The binder covers a patch of a YtkA-like domain-containing protein from Brevibacillus that is built mostly from loops, with parts of strands and a little helix. Methionines, prolines and glycines lie there alongside polar and charged side chains. The starting design, a helical minibinder of 85 residues, meets this surface with its second and third helices.

Target sequence: MPKQQMKWLGWLGAIFLLLAVTGCGGSDKKAGNIELQATQDGYQAKLEIKPGIAGVNTYTVTITNDQAQAESGQGAVLHFEMPSMDTHGKSEKELKKKKEASWQESGPHIMMPGEWQSTLEWKDDQGKDHTFLYNYEIKE

Starting design: SEEEIERTFETTKELILRYIRNEDDRSTFLIRARAFYKEGNLRGLRSVNRTALQYILAHPEEGGGDEEYDEELERDLREFKRRNQ

Backbone model:
């Protein structure tokens, strides 16, 4: 491959890597992973958003029951909206079950800095639906 | 300016429609781009454009994933950036 192509790919890859690596880059690293907690129906649902930027993020959900035990459940859908916009800007992502009783997916649902609201729709091991609400801010 | 908003919207739409094949994510991008366009929000449109570019580079499998695809994508992205100056 031409050296010019490697440089281009490296530049775009470096943007992503700089957000994940804190070594030399230094100046853009305050975006930081977002960790949120919500409690409903005796369950505690942790939502992690990495790297916590306006852009593509990975969403990871883990649910703990009232006995402090992790519970996988049968399905999880994560909804995204900005309270400052009307309903035309809503989006959602169905999460995939992972090892260690977690749910994860990636996507571009957080596209602008500002205040955001997410809603987790989670179905427990007995097929009952639960809804968790999160409010958070995405920095520039 | 109105001309910048129109150009940015059309360029962003073209990028999404050409390179994003996952229907849910494609729809998400288009909905957001249209919402910012209707508001006249150039900053928002540029954010959608950057996010779509980042998404495409992170999901090379949507275009087949071979080296020929990667070179074509790079050429198209350079052209999109040139047209947005």
């Amino acid at each position: 491959m031409p050296k010019q192509q490697m440089k281009w790919l490296g530049w775009l890859g470096a943007i992503f890597l700089l957000l994940a690596v804190t070594g030399c880059g230094g100046s853009d690293k305050k975006a930081g992973n977002i960790e949120l907690q919500a409690t409903q129906d005796g369950y505690q649902a942790k939502l992690e958003i990495k790297p916590g930027i306006a852009g593509v993020n990975t969403y990871t959900v883990t649910i703990t029951n009232d006995q402090a035990q992790a519970e996988s459940g049968q399905g999880a859908v994560l909804h995204f909206e900005m309270p400052s916009m009307d309903t035309h800007g809503k989006s959602e992502k169905e999460l995939k079950k992972k090892k260690e009783a977690s749910w994860q997916e990636s996507g571009p649902h957080i596209m602008m800095p500002g205040e955001w609201q997410s809603t987790l729709e989670w179905k427990d091991d007995q097929g009952k639906d639960h809804t968790f609400l999160y409010n958070y801010e995405i920095k520039e | 300016s109105e001309e910048e908003i129109e150009r940015t919207f059309e360029t962003t739409k073209e990028l999404i429609l050409r390179y994003i094949r996952n229907e849910d994510d494609r729809s998400t991008f288009l909905i957001r781009a249209r919402a910012f366009y209707k508001e006249g929000n150039l900053r928002g449109l540029r954010s959608v454009n950057r996010t779509a570019l980042q998404y495409i580079l992170a999901h090379p499998e949507e275009g087949g994933g071979d080296e020929e695809y990667d070179e074509e994508l790079e050429r198209d992205l350079r052209e999109f950036k040139r047209r947005n100056q």

All structures and outcomes here come from a computed model, so they are plausible predictions that no measurement has confirmed. Each trial edits the working design, the best binder so far, and is compared with it.

## Trial 1: V48I and Y55H

Given V48I and Y55H, predicted binding to the target drops. In the binder's third helix, Val48 rests on target Met111 and Tyr55 on target Val56. The variant has no reliable placement on the target. Isoleucine may crowd the methionine, or histidine may offer too little nonpolar surface, but the two effects cannot be separated.

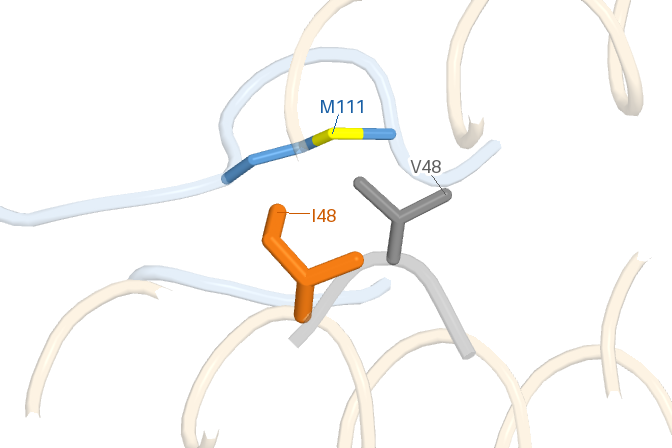
V48I beside target Met111, with the old side chain in gray, the new one in orange and the target in blue. Here and below, any dashes link polar atoms that lie close in one sampled model; some don't hold up in repeat predictions, and the text doesn't count them.

## Trial 2: Y55A and K81F

For Y55A and K81F, the predicted direction of binding is downward. Alanine removes the ring that covers target Val56, while binder Lys81, in the fourth helix, has no lasting contact to lose. The missing ring is the likelier cause, although the model yields no dependable complex to inspect.

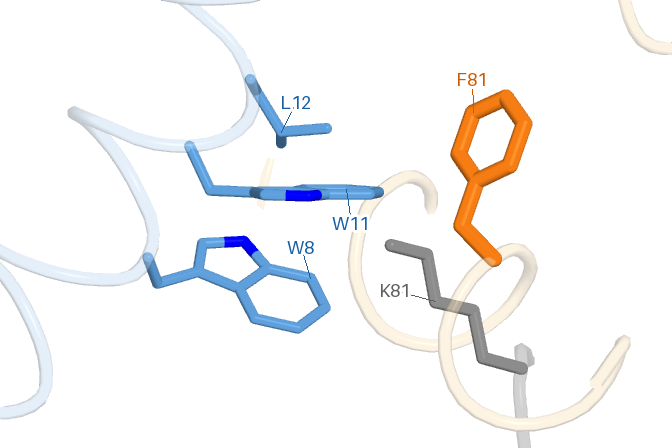
K81F, with the variant overlaid on the earlier design's pose, near target Trp8, Trp11 and Leu12.

## Trial 3: Q54T and L57V

Under Q54T and L57V, modelled binding is essentially unaffected. In the third helix, binder Gln54 only grazes target Gly55 and Val56, and neither binder Leu57 nor the replacements hold a steady contact. The binder shifts, so that target Pro108 meets binder Asp25 instead of Thr51. The edits are not kept.

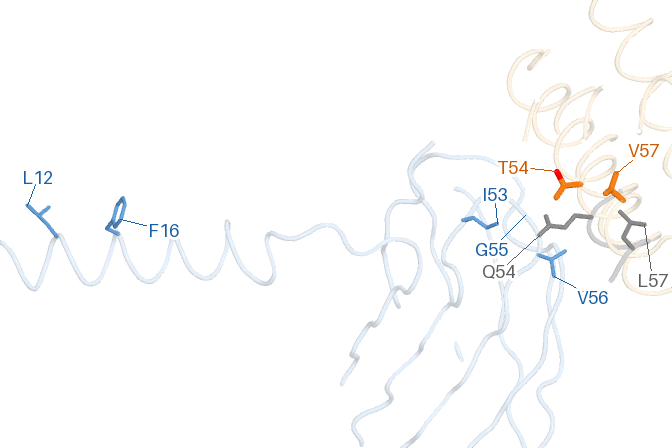
Q54T and L57V, with target residues including Ile53, Gly55 and Val56.

## Trial 4: D25G

With D25G, affinity for the target is expected to decrease. Binder Asp25, in the second helix, forms a salt bridge with target Lys93, and the glycine variant finds no convincing bound position. Glycine probably costs the charge pair while offering nothing in exchange, and its flexibility may also loosen the helix.

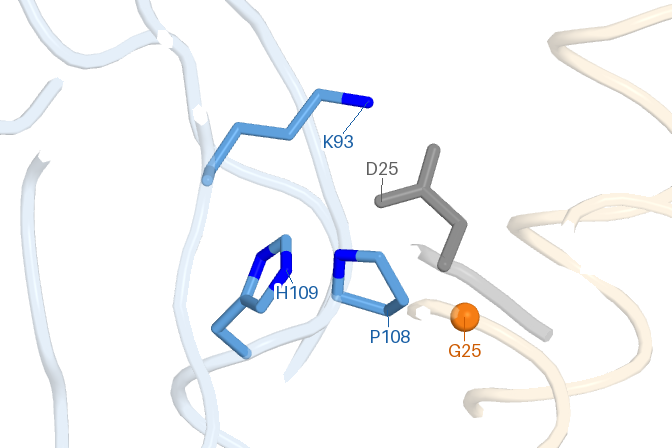
D25G near target Lys93, Pro108 and His109.

## Trial 5: T51S and E74R

Computed binding falls when T51S and E74R are made. Binder Thr51 sits in the third helix against target Gly55 and Pro108, whereas binder Glu74, in the fourth, has no steady partner. Serine lacks threonine's methyl group, which may matter for that fit, but the variant's placement is uncertain and the charge reversal could also contribute.

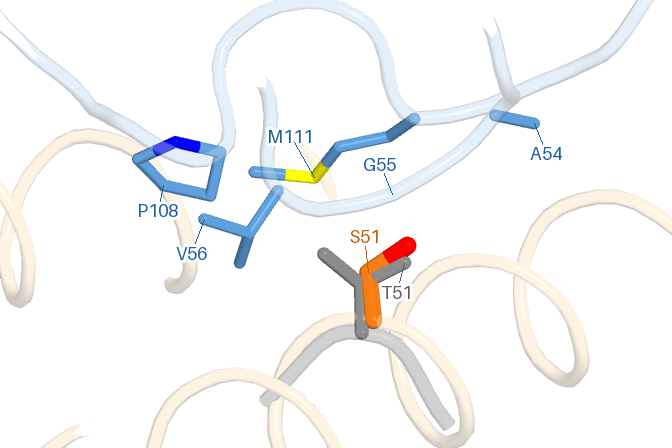
T51S, overlaid on the earlier design's pose, near target Gly55, Pro108 and Met111.

## Trial 6: T28N and E71R

The prediction for T28N and E71R points toward weaker binding. Binder Thr28, in the second helix, lightly brushes target Ser91, His109 and Met111, and binder Glu71, in the fourth, makes no stable contact. The model cannot place the variant with confidence, and such faint contacts do not explain the loss.

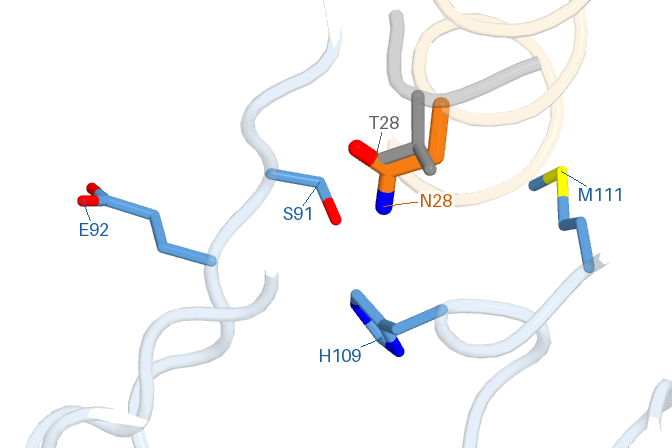
T28N among target Ser91, Glu92, His109 and Met111.

## Trial 7: F36L and L57F

Under F36L and L57F, predicted binding is about the same. Binder Leu36, in the second helix, lies against target Met85 and Met112 as the phenylalanine does, suggesting that these flexible, nonpolar side chains do not require an aromatic partner. Binder Phe57 gains no lasting contact, and a shift brings binder Asp25 onto target Pro108. Neither edit is carried forward.

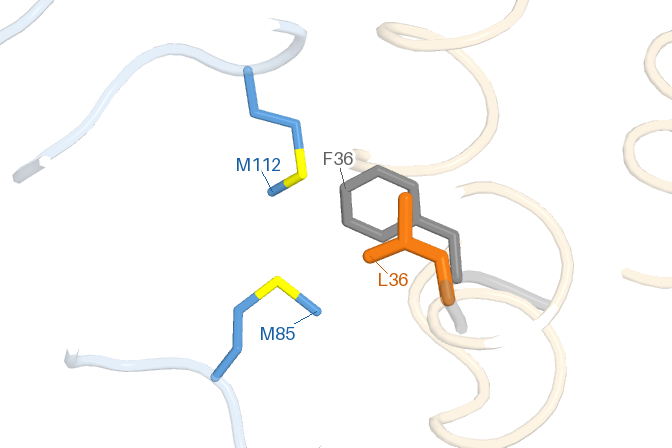
F36L beside target Met85 and Met112.

## Trial 8: F36H

In the event of F36H, modelled affinity decreases. Histidine puts a polar ring where binder Phe36 meets target Met85 and Met112, and no trustworthy complex results. Since leucine is tolerated here, hydrophobic character appears to matter more than ring shape.

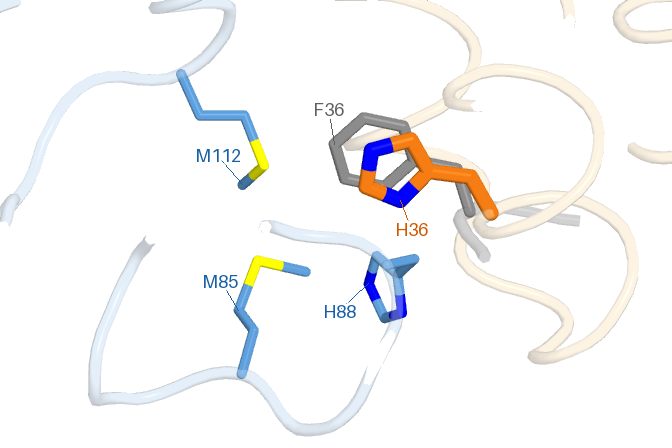
F36H near target Met85, His88 and Met112.

## Trial 9: D25H and T51K

Given D25H and T51K, binding is predicted to drop. Histidine removes the negative charge that pairs with target Lys93, and lysine puts a long, charged chain where binder Thr51 fits against target Gly55 and Pro108. Either change could explain why the variant has no well-defined position on the target.

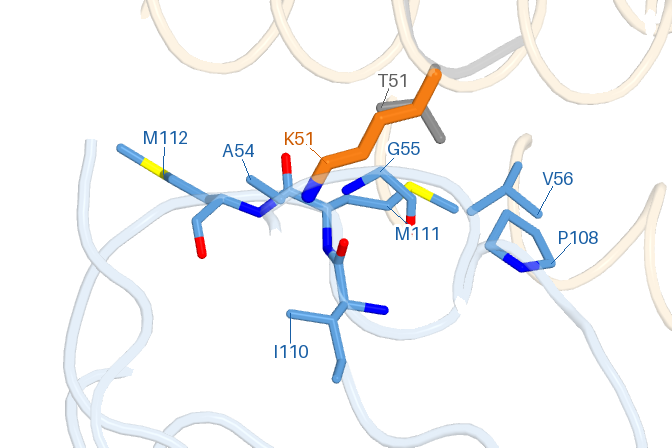
T51K, overlaid on the earlier design's pose, near target Gly55, Pro108 and Met111.

## Trial 10: F29L and I31R

For F29L and I31R, computed binding moves in neither direction. Both lie in the second helix. Binder Leu29 keeps the phenylalanine's packing against target Pro108 and Met111, which may explain the tolerance. Binder position 31 trades glancing contact with target His88 and Gly89 for equally light contact with Lys90 and Ser91. The binder shifts, setting its Asp25 on target Pro108. The working design is still the starting one.

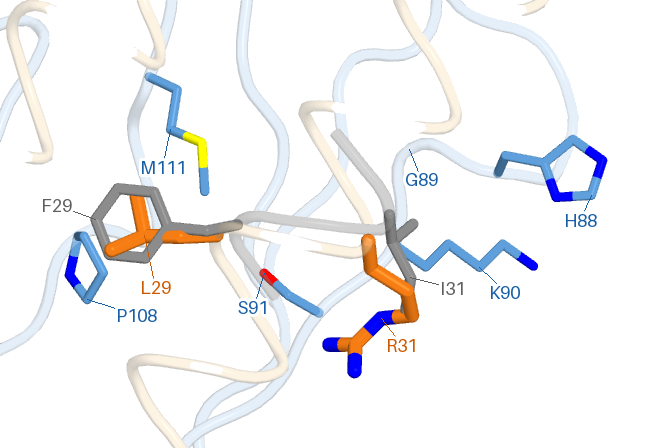
F29L and I31R, with target His88 to Ser91, Pro108 and Met111.

## Trial 11: T11K and E14R

Under T11K and E14R, predicted binding is better. Neither position, both in the first helix, touches the target steadily before or after. The binder shifts, and its Ser47 loses a hydrogen bond to the backbone of target Met111. These contacts do not explain the gain, which may be an indirect effect of charge or helix stability. Both edits enter the working design.

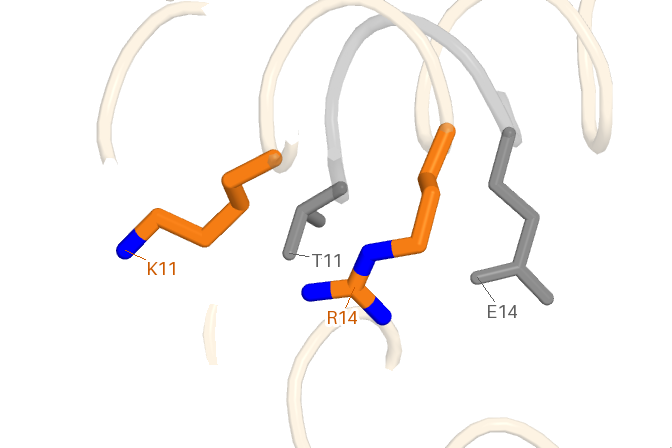
T11K and E14R, with no target residue close enough to be drawn.

## Trial 12: E39V and G44Y

With E39V and G44Y, affinity is expected to stay put. In the second helix, binder Glu39 leans on target Met85 close to the like charge of target Asp86; valine gives up both and only skims target His88. In the third helix, tyrosine reaches target Met85 and Met112, where glycine hardly meets the latter. Binder Ser47 also regains its hydrogen bond. Gains and losses may cancel, and the edits are set aside.

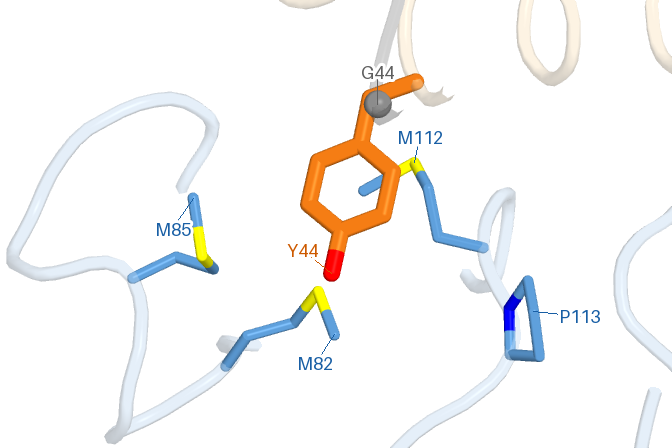
G44Y near target Met82, Met85, Met112 and Pro113.

## Trial 13: D25Y and R50I

Modelled binding declines given D25Y and R50I. Binder Asp25 now rests on target Pro108, and tyrosine extends that contact to Val56, Ser106 and Gly107. Binder position 50, in the third helix, has no steady partner either way.

Elsewhere, binder Ala35 gains contact with target His88, and binder Phe36 and Ser47 with target Met111. However, binder Arg32 leaves target Trp116, and binder Tyr55 leaves target Val56. Added contacts evidently do not guarantee a gain, and neither edit can be blamed alone.

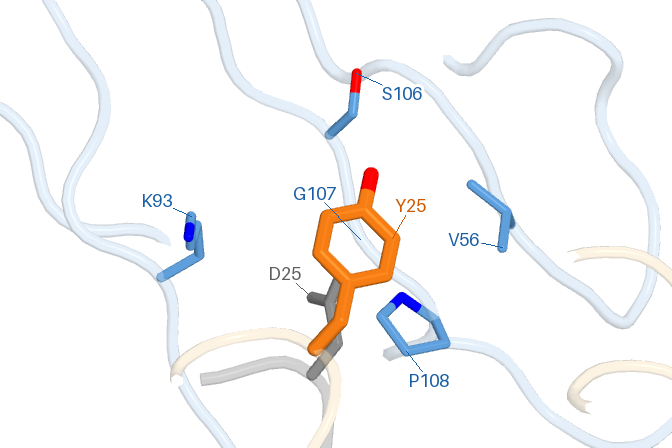
D25Y among target Val56, Lys93, Ser106, Gly107 and Pro108.

## Trial 14: D25V

For D25V, the predicted direction of binding is steeply downward. Valine replaces the aspartate beside target Pro108, and the model no longer settles on a bound arrangement. Valine has neither aspartate's charge nor tyrosine's reach, and its branching close to the backbone may suit the helix poorly.

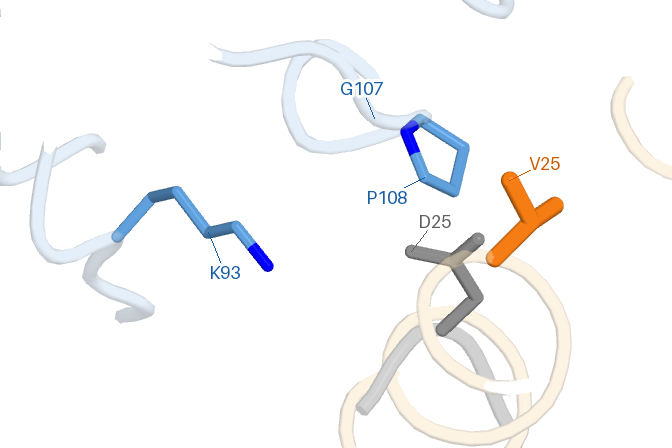
D25V near target Lys93, Gly107 and Pro108.

## Trial 15: E39Y and Q54F

Under E39Y and Q54F, computed binding is worse. Binder Tyr39 lies on target His88 instead of Met85, and binder Phe54 loses the glutamine's faint contact with target Ala54 and Gly55. The binder moves, bringing its Ala35 onto target His88 and restoring its Ser47 hydrogen bond. Leaving the methionine may be a cost that these additions do not repay.

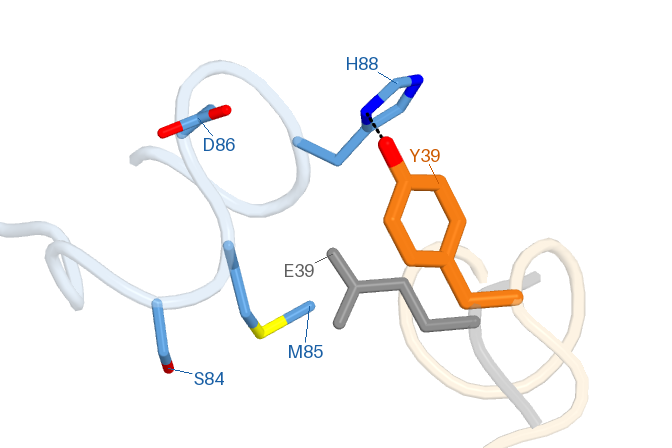
E39Y near target Ser84, Met85, Asp86 and His88.

## Trial 16: R50Y and Y55V

With R50Y and Y55V, affinity is predicted to decrease. Binder position 50 again holds no steady contact, while the short Val55 scarcely reaches target Val56. Reduced packing is a plausible cause. Yet both variants that replace binder Arg50 fare worse, so an indirect role for the arginine remains possible.

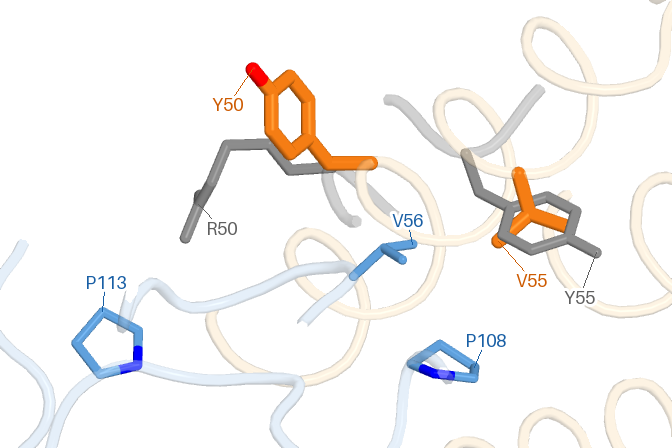
Y55V and R50Y, with target Val56, Pro108 and Pro113.

## Trial 17: S47V

Given S47V, predicted binding drops sharply. In the working design, binder Ser47 sits in the third helix against target Met112, and in several related designs it hydrogen bonds to the backbone of target Met111. The valine variant cannot be placed reliably, perhaps because a bulkier side chain without a hydroxyl fits badly so close to this loop.

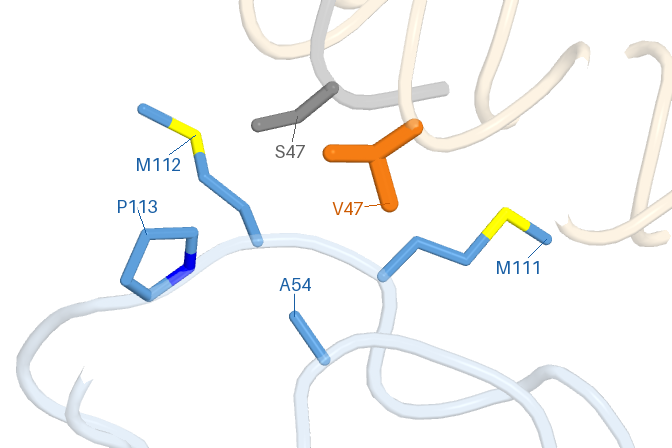
S47V near target Ala54, Met111, Met112 and Pro113.

## Trial 18: D25Y and E39L

For D25Y and E39L, the modelled direction of binding is upward. Binder Tyr25 again spreads from target Pro108 across Val56, Ser106 and Gly107. Binder Leu39 keeps the packing on target Met85 while removing the negative charge near target Asp86. As the binder shifts, its Phe36 and Ser47 engage target Met111, its Phe29 leaves that residue, and its Tyr55 leaves target Val56.

The same tyrosine fares worse alongside R50I, so the accompanying edit matters: E39L may help, R50I may harm, or both. D25Y and E39L join the working design.

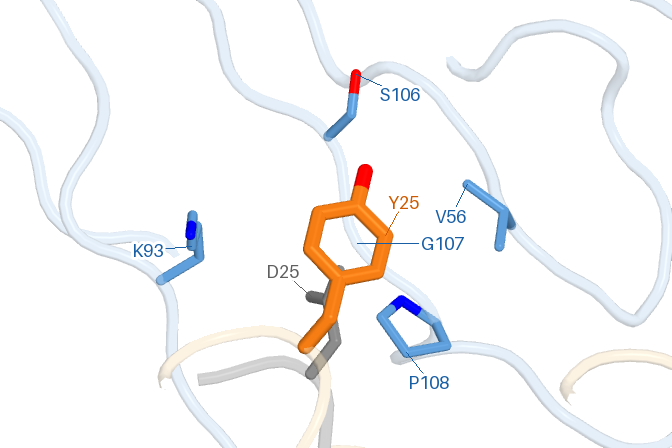
D25Y with target Val56, Lys93 and Ser106 to Pro108.

## Trial 19: R32W

Under R32W, predicted binding is far better. Binder Arg32, in the second helix, hydrogen bonds to target Ser91 and the backbones of Gly89 and His109, and lies against target Met111 and Trp116. Tryptophan gives up the backbone bonds but keeps the rest, adding packing on target Met85, Gly89 and Ser91. Its broad, rigid ring probably buries more nonpolar surface while still offering a hydrogen bond donor. This edit is tested alone, so it earns the credit, and it is kept.

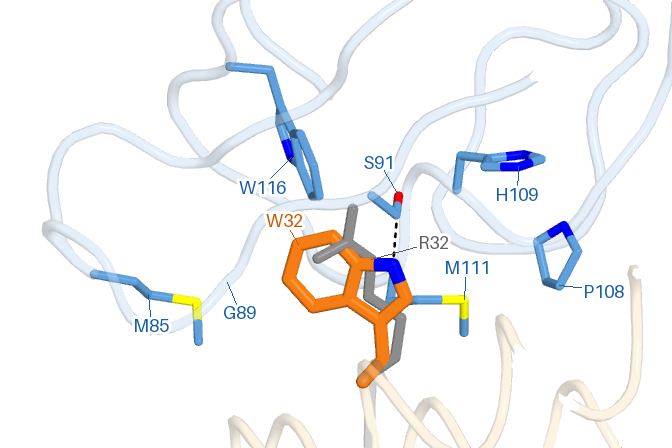
R32W among target Met85, Gly89, Ser91, Met111 and Trp116.

## The final design and what the target favors

The best design overall carries T11K, E14R, D25Y, R32W and E39L. Its interface is modelled with confidence, and it is predicted to bind far better than the start.

Final design: SEEEIERTFEKTKRLILRYIRNEDYRSTFLIWARAFYKLGNLRGLRSVNRTALQYILAHPEEGGGDEEYDEELERDLREFKRRNQ

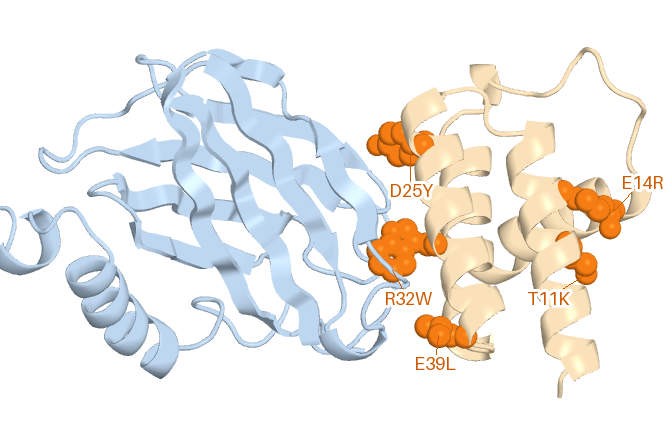
The whole final complex, with the target in pale blue, the binder in pale orange and the side chains that differ from the start as orange spheres.

The predictions favor a largely hydrophobic face on the binder's second helix, laid over target Met85, Pro108, Met111 and Met112. Tryptophan at binder position 32 has the clearest support. Positions 29 and 36 accept phenylalanine or leucine, and Tyr25 and Leu39 are favored as a pair. In the final model, binder Asp24 supplies the salt bridge to target Lys93, and binder Thr28 rests on target Pro108 and His109.

On the third helix, the predictions favor compact side chains: binder Ser47 for its hydrogen bond to the backbone of target Met111, and binder Val48 and Thr51 for packing on that same residue. Away from the interface, binder Lys11 and Arg14 are favored together, for reasons the contacts leave open.

The clearest things to avoid in the binder are valine at 25 or 47, glycine at 25 and histidine at 36. Variants replacing binder Thr28, Val48, Arg50, Thr51 or Tyr55 are also predicted to bind less well, though each carries a second edit that could share the blame.